# Minibinder variants against a Finegoldia glutaredoxin domain

The binder covers a surface of a glutaredoxin domain-containing protein from Finegoldia where helices meet loops. The helices offer methionine, leucine and phenylalanine side chains alongside charged ones, and the loops mix small hydrophobic and polar residues.

Target sequence: MKLKLYMSEKCPDCVDAIEILKNAGIDYEEINITDSMKNLKEFFTYRDNRKEFESIVKDNKVGVPMITDGKKIVFFEKLEDLRVFDED

Starting binder, 93 residues: SFTMIDLFEAAFQSQVEQFLPLAKSRARARELKKEFKKIVKKLRKARTEAQKEEVRAELEALLEQLRGVFGDIDWFRSYADVQRDLLRYALAN

All structures and outcomes here are computed rather than measured.

At the start, binder F2, in the N-terminal loop, lies against the target's loops. Binder helix 1 presents M4, L7 and A10, followed by the hydrogen-bonding S14, Q15 and Q18. Binder helix 4 sets V82, L86 and Y89 along target M37, L40, F44 and D48, and binder N93 reaches target N60. Each variant carries a binder mutation made on the running best, initially the starting design.

1. By the model's reckoning, the S78->D variant is a stronger binder than the running best. Serine, on helix 4, only grazes target M37 and K41, whereas aspartate rests against M37 and forms a salt bridge with K41. Binder Q15 loses its hydrogen bond to the backbone of target D35. The closer fit may explain the gain, with an uncertain contribution from the charge pair. D78 is carried forward.

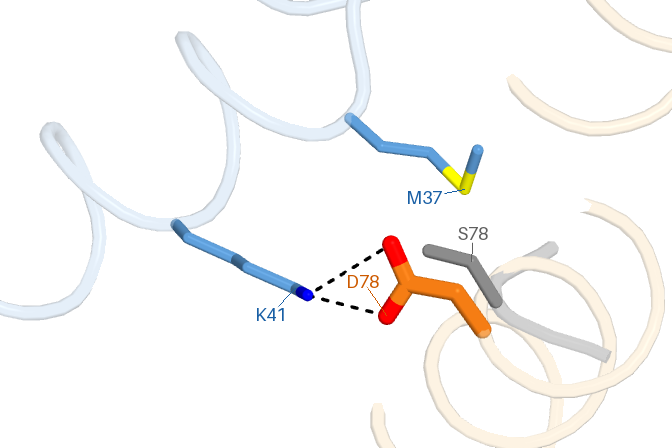
S78->D beside target M37 and K41, with the old side chain gray, the new one orange and target residues blue. Only one of the repeated predictions is pictured each time, with dashes for its possible hydrogen bonds; only those that persist from model to model count as bonds in the text.

2. One would expect the N93->T variant to bind the target about as tightly as the running best. The C-terminal asparagine both touches and hydrogen-bonds to target N60. Threonine keeps the contact without the bond, suggesting that this bond is worth little, perhaps because water can replace it. N93 stays.

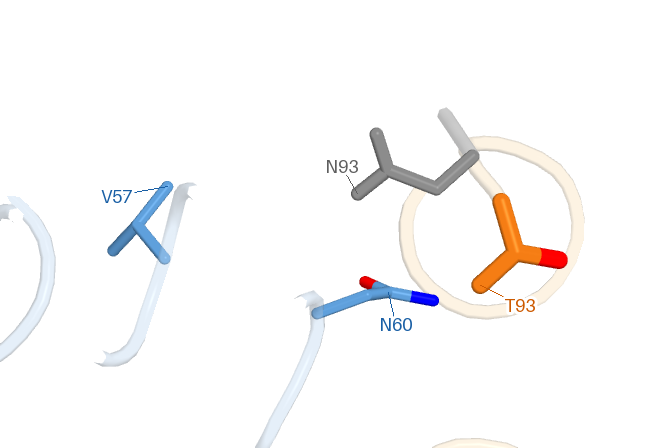
N93->T with target V57 and N60.

3. With F2->S, the binder's predicted affinity for the target falls. The phenylalanine ring nestles among target S8, K10, C11, V62 and V64, while serine makes only a backbone hydrogen bond with V62. Binder M4 gains contacts with target N60 and K61, and binder Y89 with target D48, but these apparently cannot replace the surface the ring covers. F2 is kept.

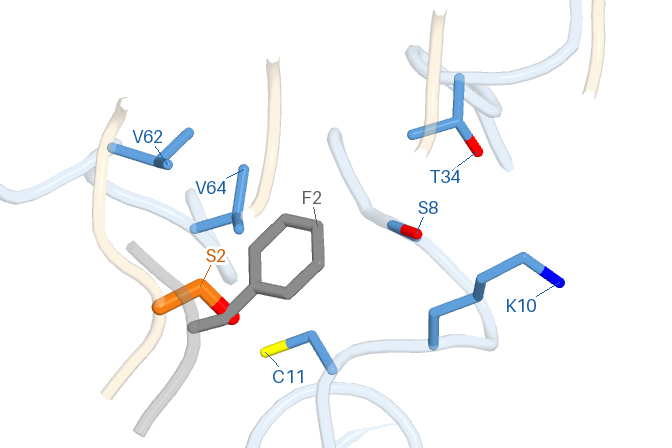
F2->S among target S8, K10, C11, V62 and V64.

4. What L7->R does, in the prediction, is sharply reduce binding. Leucine, on helix 1, sits in a hydrophobic patch formed by target I33, L40, F44 and V62. The arginine variant cannot be placed reliably on the target, so its contacts are unknown. A long, charged side chain is probably too costly to bury among these residues. L7 is kept.

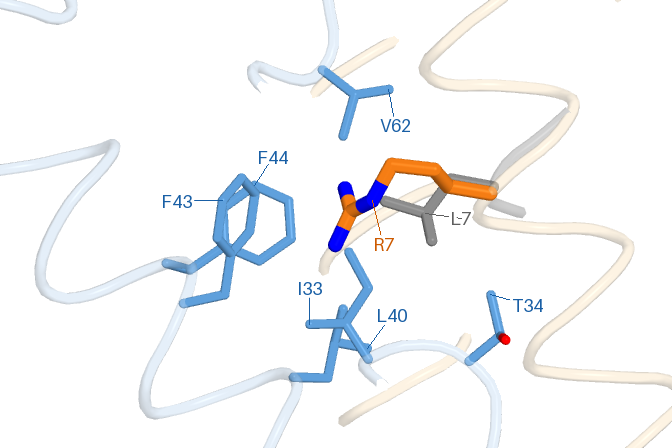
L7->R laid onto the earlier design's pose, with target I33, L40, F44 and V62.

5. After N93->S, the modelled complex stays about as strong as before. Serine's hydroxyl can hydrogen-bond much as asparagine's amide does, and the smaller residue preserves both the bond and the contact with target N60. The running best is unchanged.

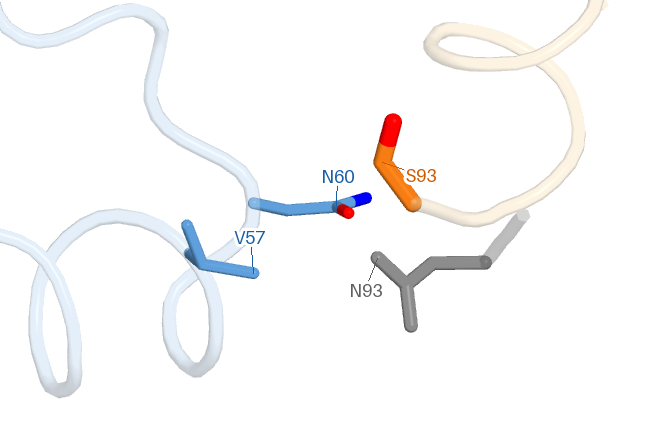
N93->S with target V57 and N60.

6. The interface with the target after Y79->F is predicted to be more stable. Both rings lie against target M37 from helix 4, so the contacts do not explain the difference. Removing the hydroxyl could make the ring easier to bury beside methionine, though that is conjecture. F79 joins D78 in the running best.

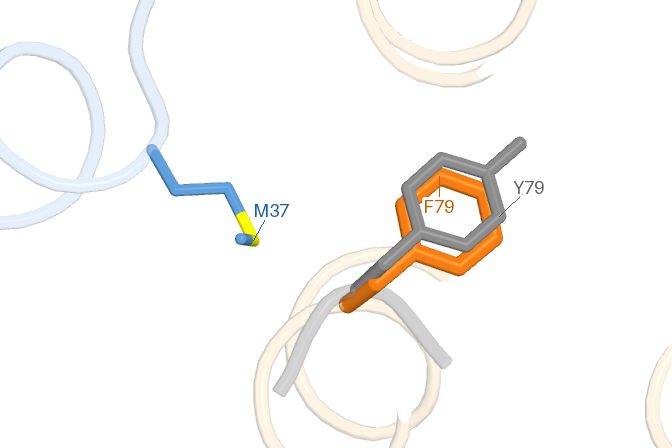
Y79->F beside target M37.

7. By the model's reckoning, the F2->H variant is a weaker binder than the running best. Histidine touches target C11 and makes a backbone hydrogen bond with V62, but gives up phenylalanine's packing against S8, K10, V62 and V64. Elsewhere, binder M4 and Y89 gain contacts while A10 leaves target T34. As with serine, a smaller and more polar side chain seems to fill this site poorly. F2 stays.

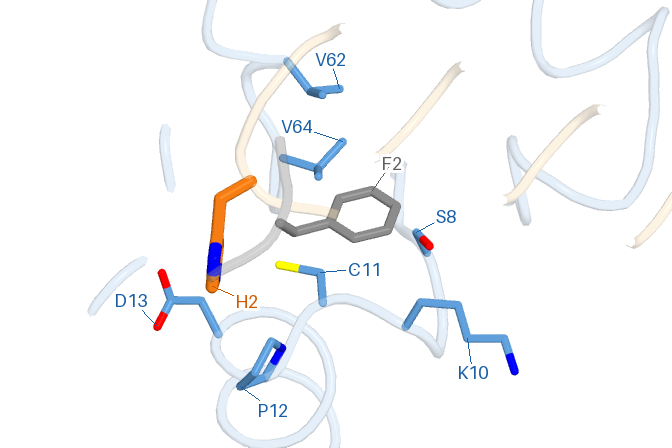
F2->H among target S8, K10, C11, V62 and V64.

8. One would expect the Y89->H variant to bind about as tightly as the running best. Tyrosine, late in helix 4, leans on target F44 and hydrogen-bonds to target D48. Histidine retains only the F44 contact, which suggests that tyrosine's hydrogen bond adds little. The mutation is not adopted.

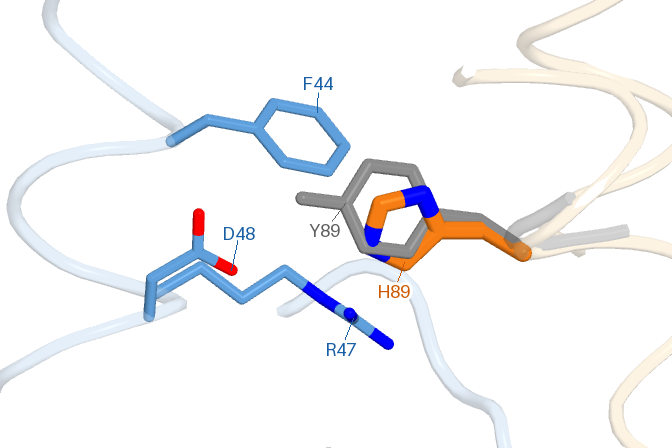
Y89->H with target F44, R47 and D48.

9. With D78->T, the binder's computed affinity holds steady. Threonine loses the salt bridge to target K41 but still rests against target M37. The charge therefore looks dispensable, and what aspartate and threonine share over the original serine may simply be a fuller fit. D78 remains.

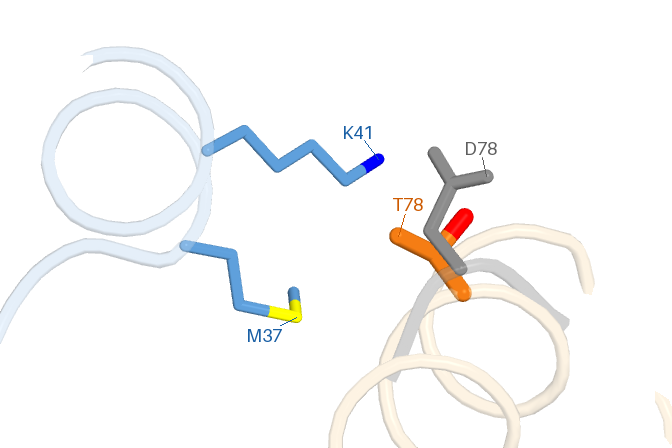
D78->T beside target M37 and K41.

10. What A11->M does, basically, is leave predicted binding as it was. Alanine, on helix 1, hardly reaches target T34 and L40, whereas methionine lies against both and against M37. Binder F2, M4 and S14 also gain hydrogen bonds to the target's backbone. The added contacts do not explain the level result, although ordering a flexible side chain has a cost. A11 stays.

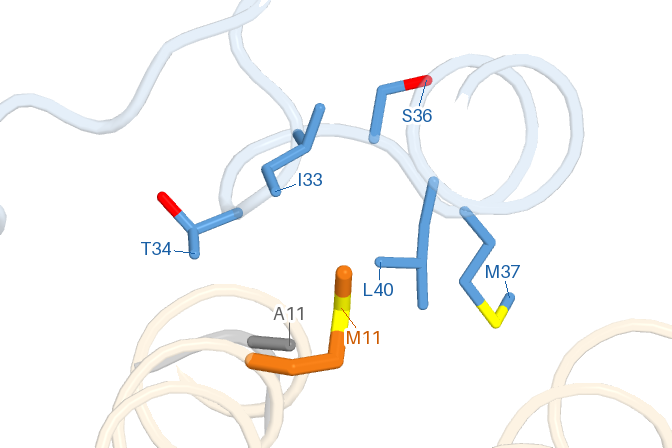
A11->M with target T34, M37 and L40.

11. Following V82->I, the modelled complex is about as stable as before. Valine, on helix 4, contacts target M37. Isoleucine's extra carbon extends that contact to target K41, and binder Q15 also meets M37. Either branched hydrophobic residue appears adequate, and V82 is retained.

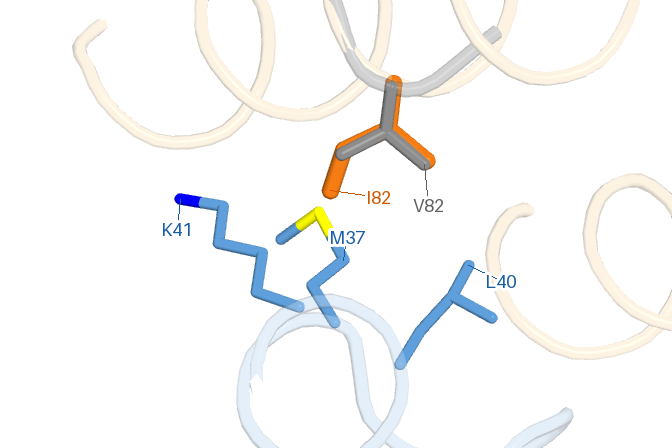
V82->I with target M37, L40 and K41.

12. The modelled interface after Y89->S is plausibly as stable as before. Serine only brushes target F44 and N60, and lacks tyrosine's hydrogen bond to target D48. The ring's packing thus seems no more necessary than its hydroxyl. The running best is unchanged.

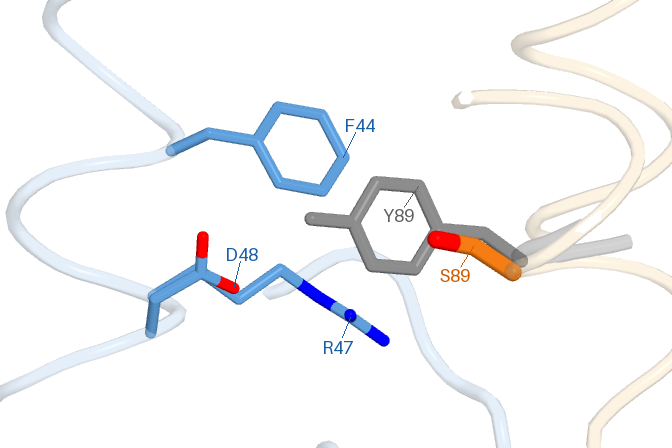
Y89->S with target F44, R47 and D48.

13. By the model's reckoning, the A92->S variant is about as good a binder as the running best. Alanine, at the end of helix 4, hydrogen-bonds through its backbone to target N60, while serine makes only glancing contact. As at binder position 93, a bond to N60 appears expendable. A92 stays.

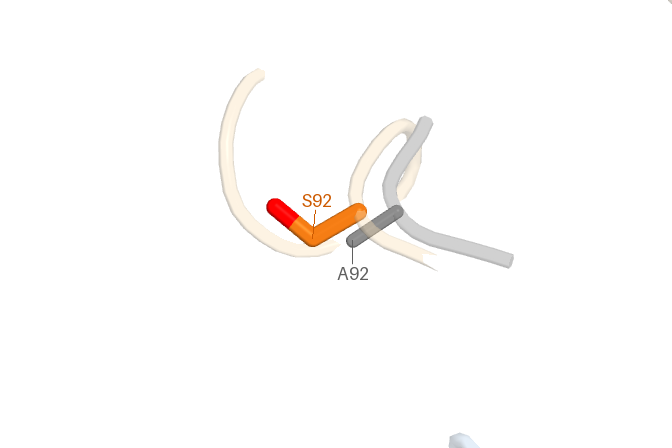
A92->S, with no target residue close enough to be drawn.

14. One would expect the M4->G variant to hold the target about as tightly as the running best does. Methionine, early in helix 1, spreads over target F44, N60, K61 and V62, and glycine keeps only a faint contact with V62. The contacts do not explain why so large a loss is tolerated, a reminder that a well-packed residue need not be essential. M4 is retained.

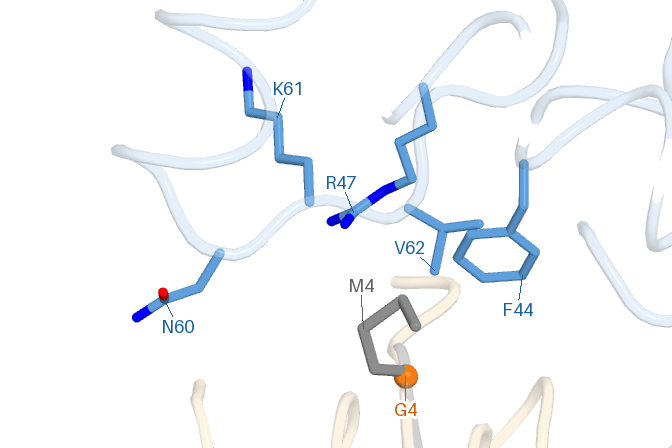
M4->G among target F44, R47, N60, K61 and V62.

15. With Y89->G, the binder's predicted affinity is essentially unchanged. Removing the side chain ends the contacts with target F44 and D48 and leaves a slight touch on N60, while binder F2 gains a backbone hydrogen bond with target V62. Tyrosine again seems to contribute little. Glycine is not carried forward.

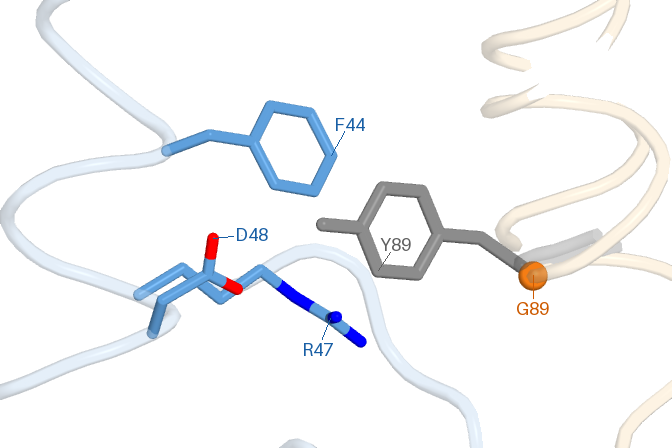
Y89->G with target F44, R47 and D48.

16. Y89->M basically leaves computed binding where it is. Methionine takes over tyrosine's contact with target F44 but makes no hydrogen bond to target D48. Hydrophobic contact alone appears to bring no advantage here, and the running best stands.

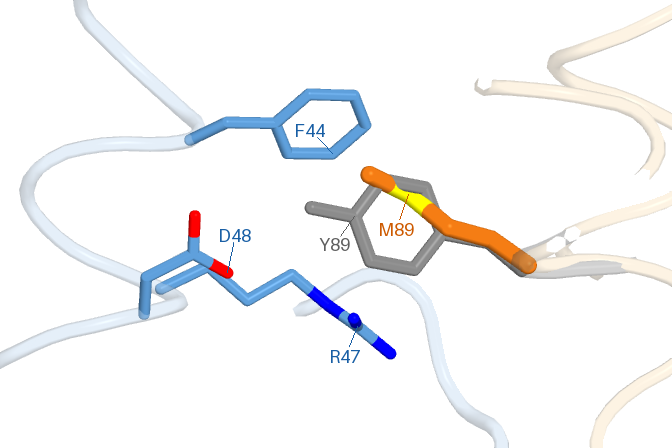
Y89->M with target F44, R47 and D48.

17. After W75->E, the complex is predicted to hold together much as before. Tryptophan, on helix 4, lies on target M37, which glutamate scarcely reaches. Binder D78 also loses contact with M37, while binder Q15 gains it and Y89 settles against target D48. These shifts may offset one another. W75 stays.

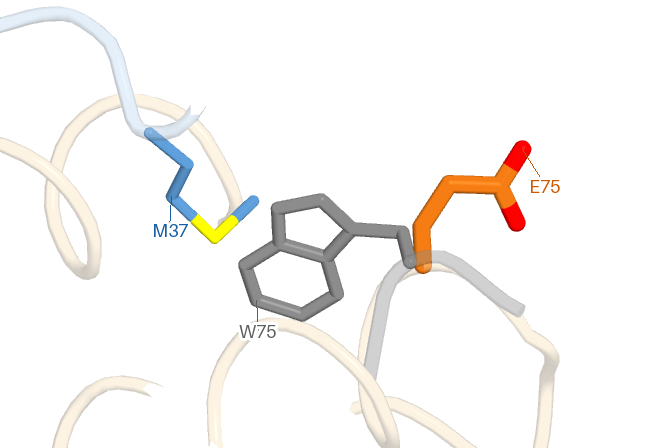
W75->E beside target M37.

18. The interface with the target after Y89->R is expected to be more stable. Arginine keeps the contact with target F44 and replaces the hydrogen bond to target D48 with a salt bridge, despite the like charge of target R47 nearby. Binder F2 and M4 gain backbone hydrogen bonds with target V62 and N60 respectively, and M4 meets R47. Since histidine, serine, glycine and methionine change little here, the charge pair is the likeliest cause. R89 is carried forward.

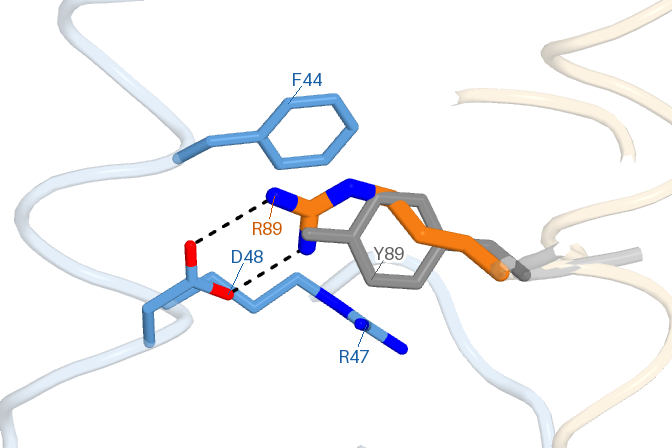
Y89->R with target F44, R47 and D48.

The best design overall is S78->D + Y79->F + Y89->R. It is predicted to bind far better than the start, and its interface is modelled with confidence.

Final binder: SFTMIDLFEAAFQSQVEQFLPLAKSRARARELKKEFKKIVKKLRKARTEAQKEEVRAELEALLEQLRGVFGDIDWFRDFADVQRDLLRRALAN

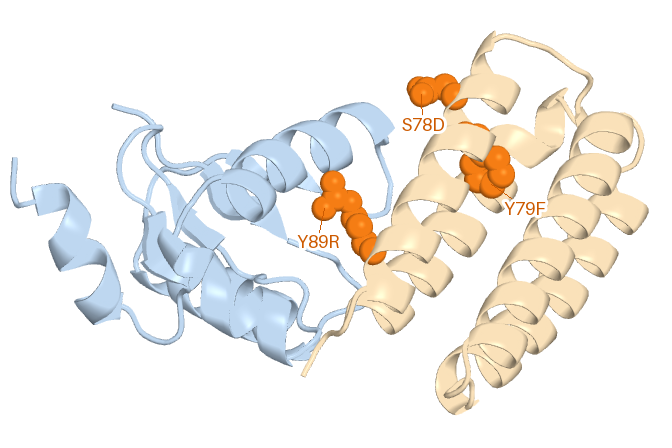
The whole final complex, with the target pale blue, the binder pale orange and side chains that differ from the start as orange spheres.

For this target, the predictions favor hydrophobic anchors at binder positions 2 and 7: phenylalanine against the target loops around C11, V62 and V64, and leucine against target I33 and V62. They disfavor smaller polar residues at position 2 and, most strongly, arginine at position 7. Binder L86 covers target L40 and F44, but no variant tests its importance.

Along binder helix 4, the predictions favor phenylalanine over tyrosine at 79, beside target M37, and arginine at 89, within reach of target D48. At 78 they prefer aspartate to serine, with threonine serving about as well as aspartate. The substitutions tried at binder positions 4, 11, 75, 82, 92 and 93 leave predicted binding about level, so a contact gained or lost there is little reason by itself to prefer a design.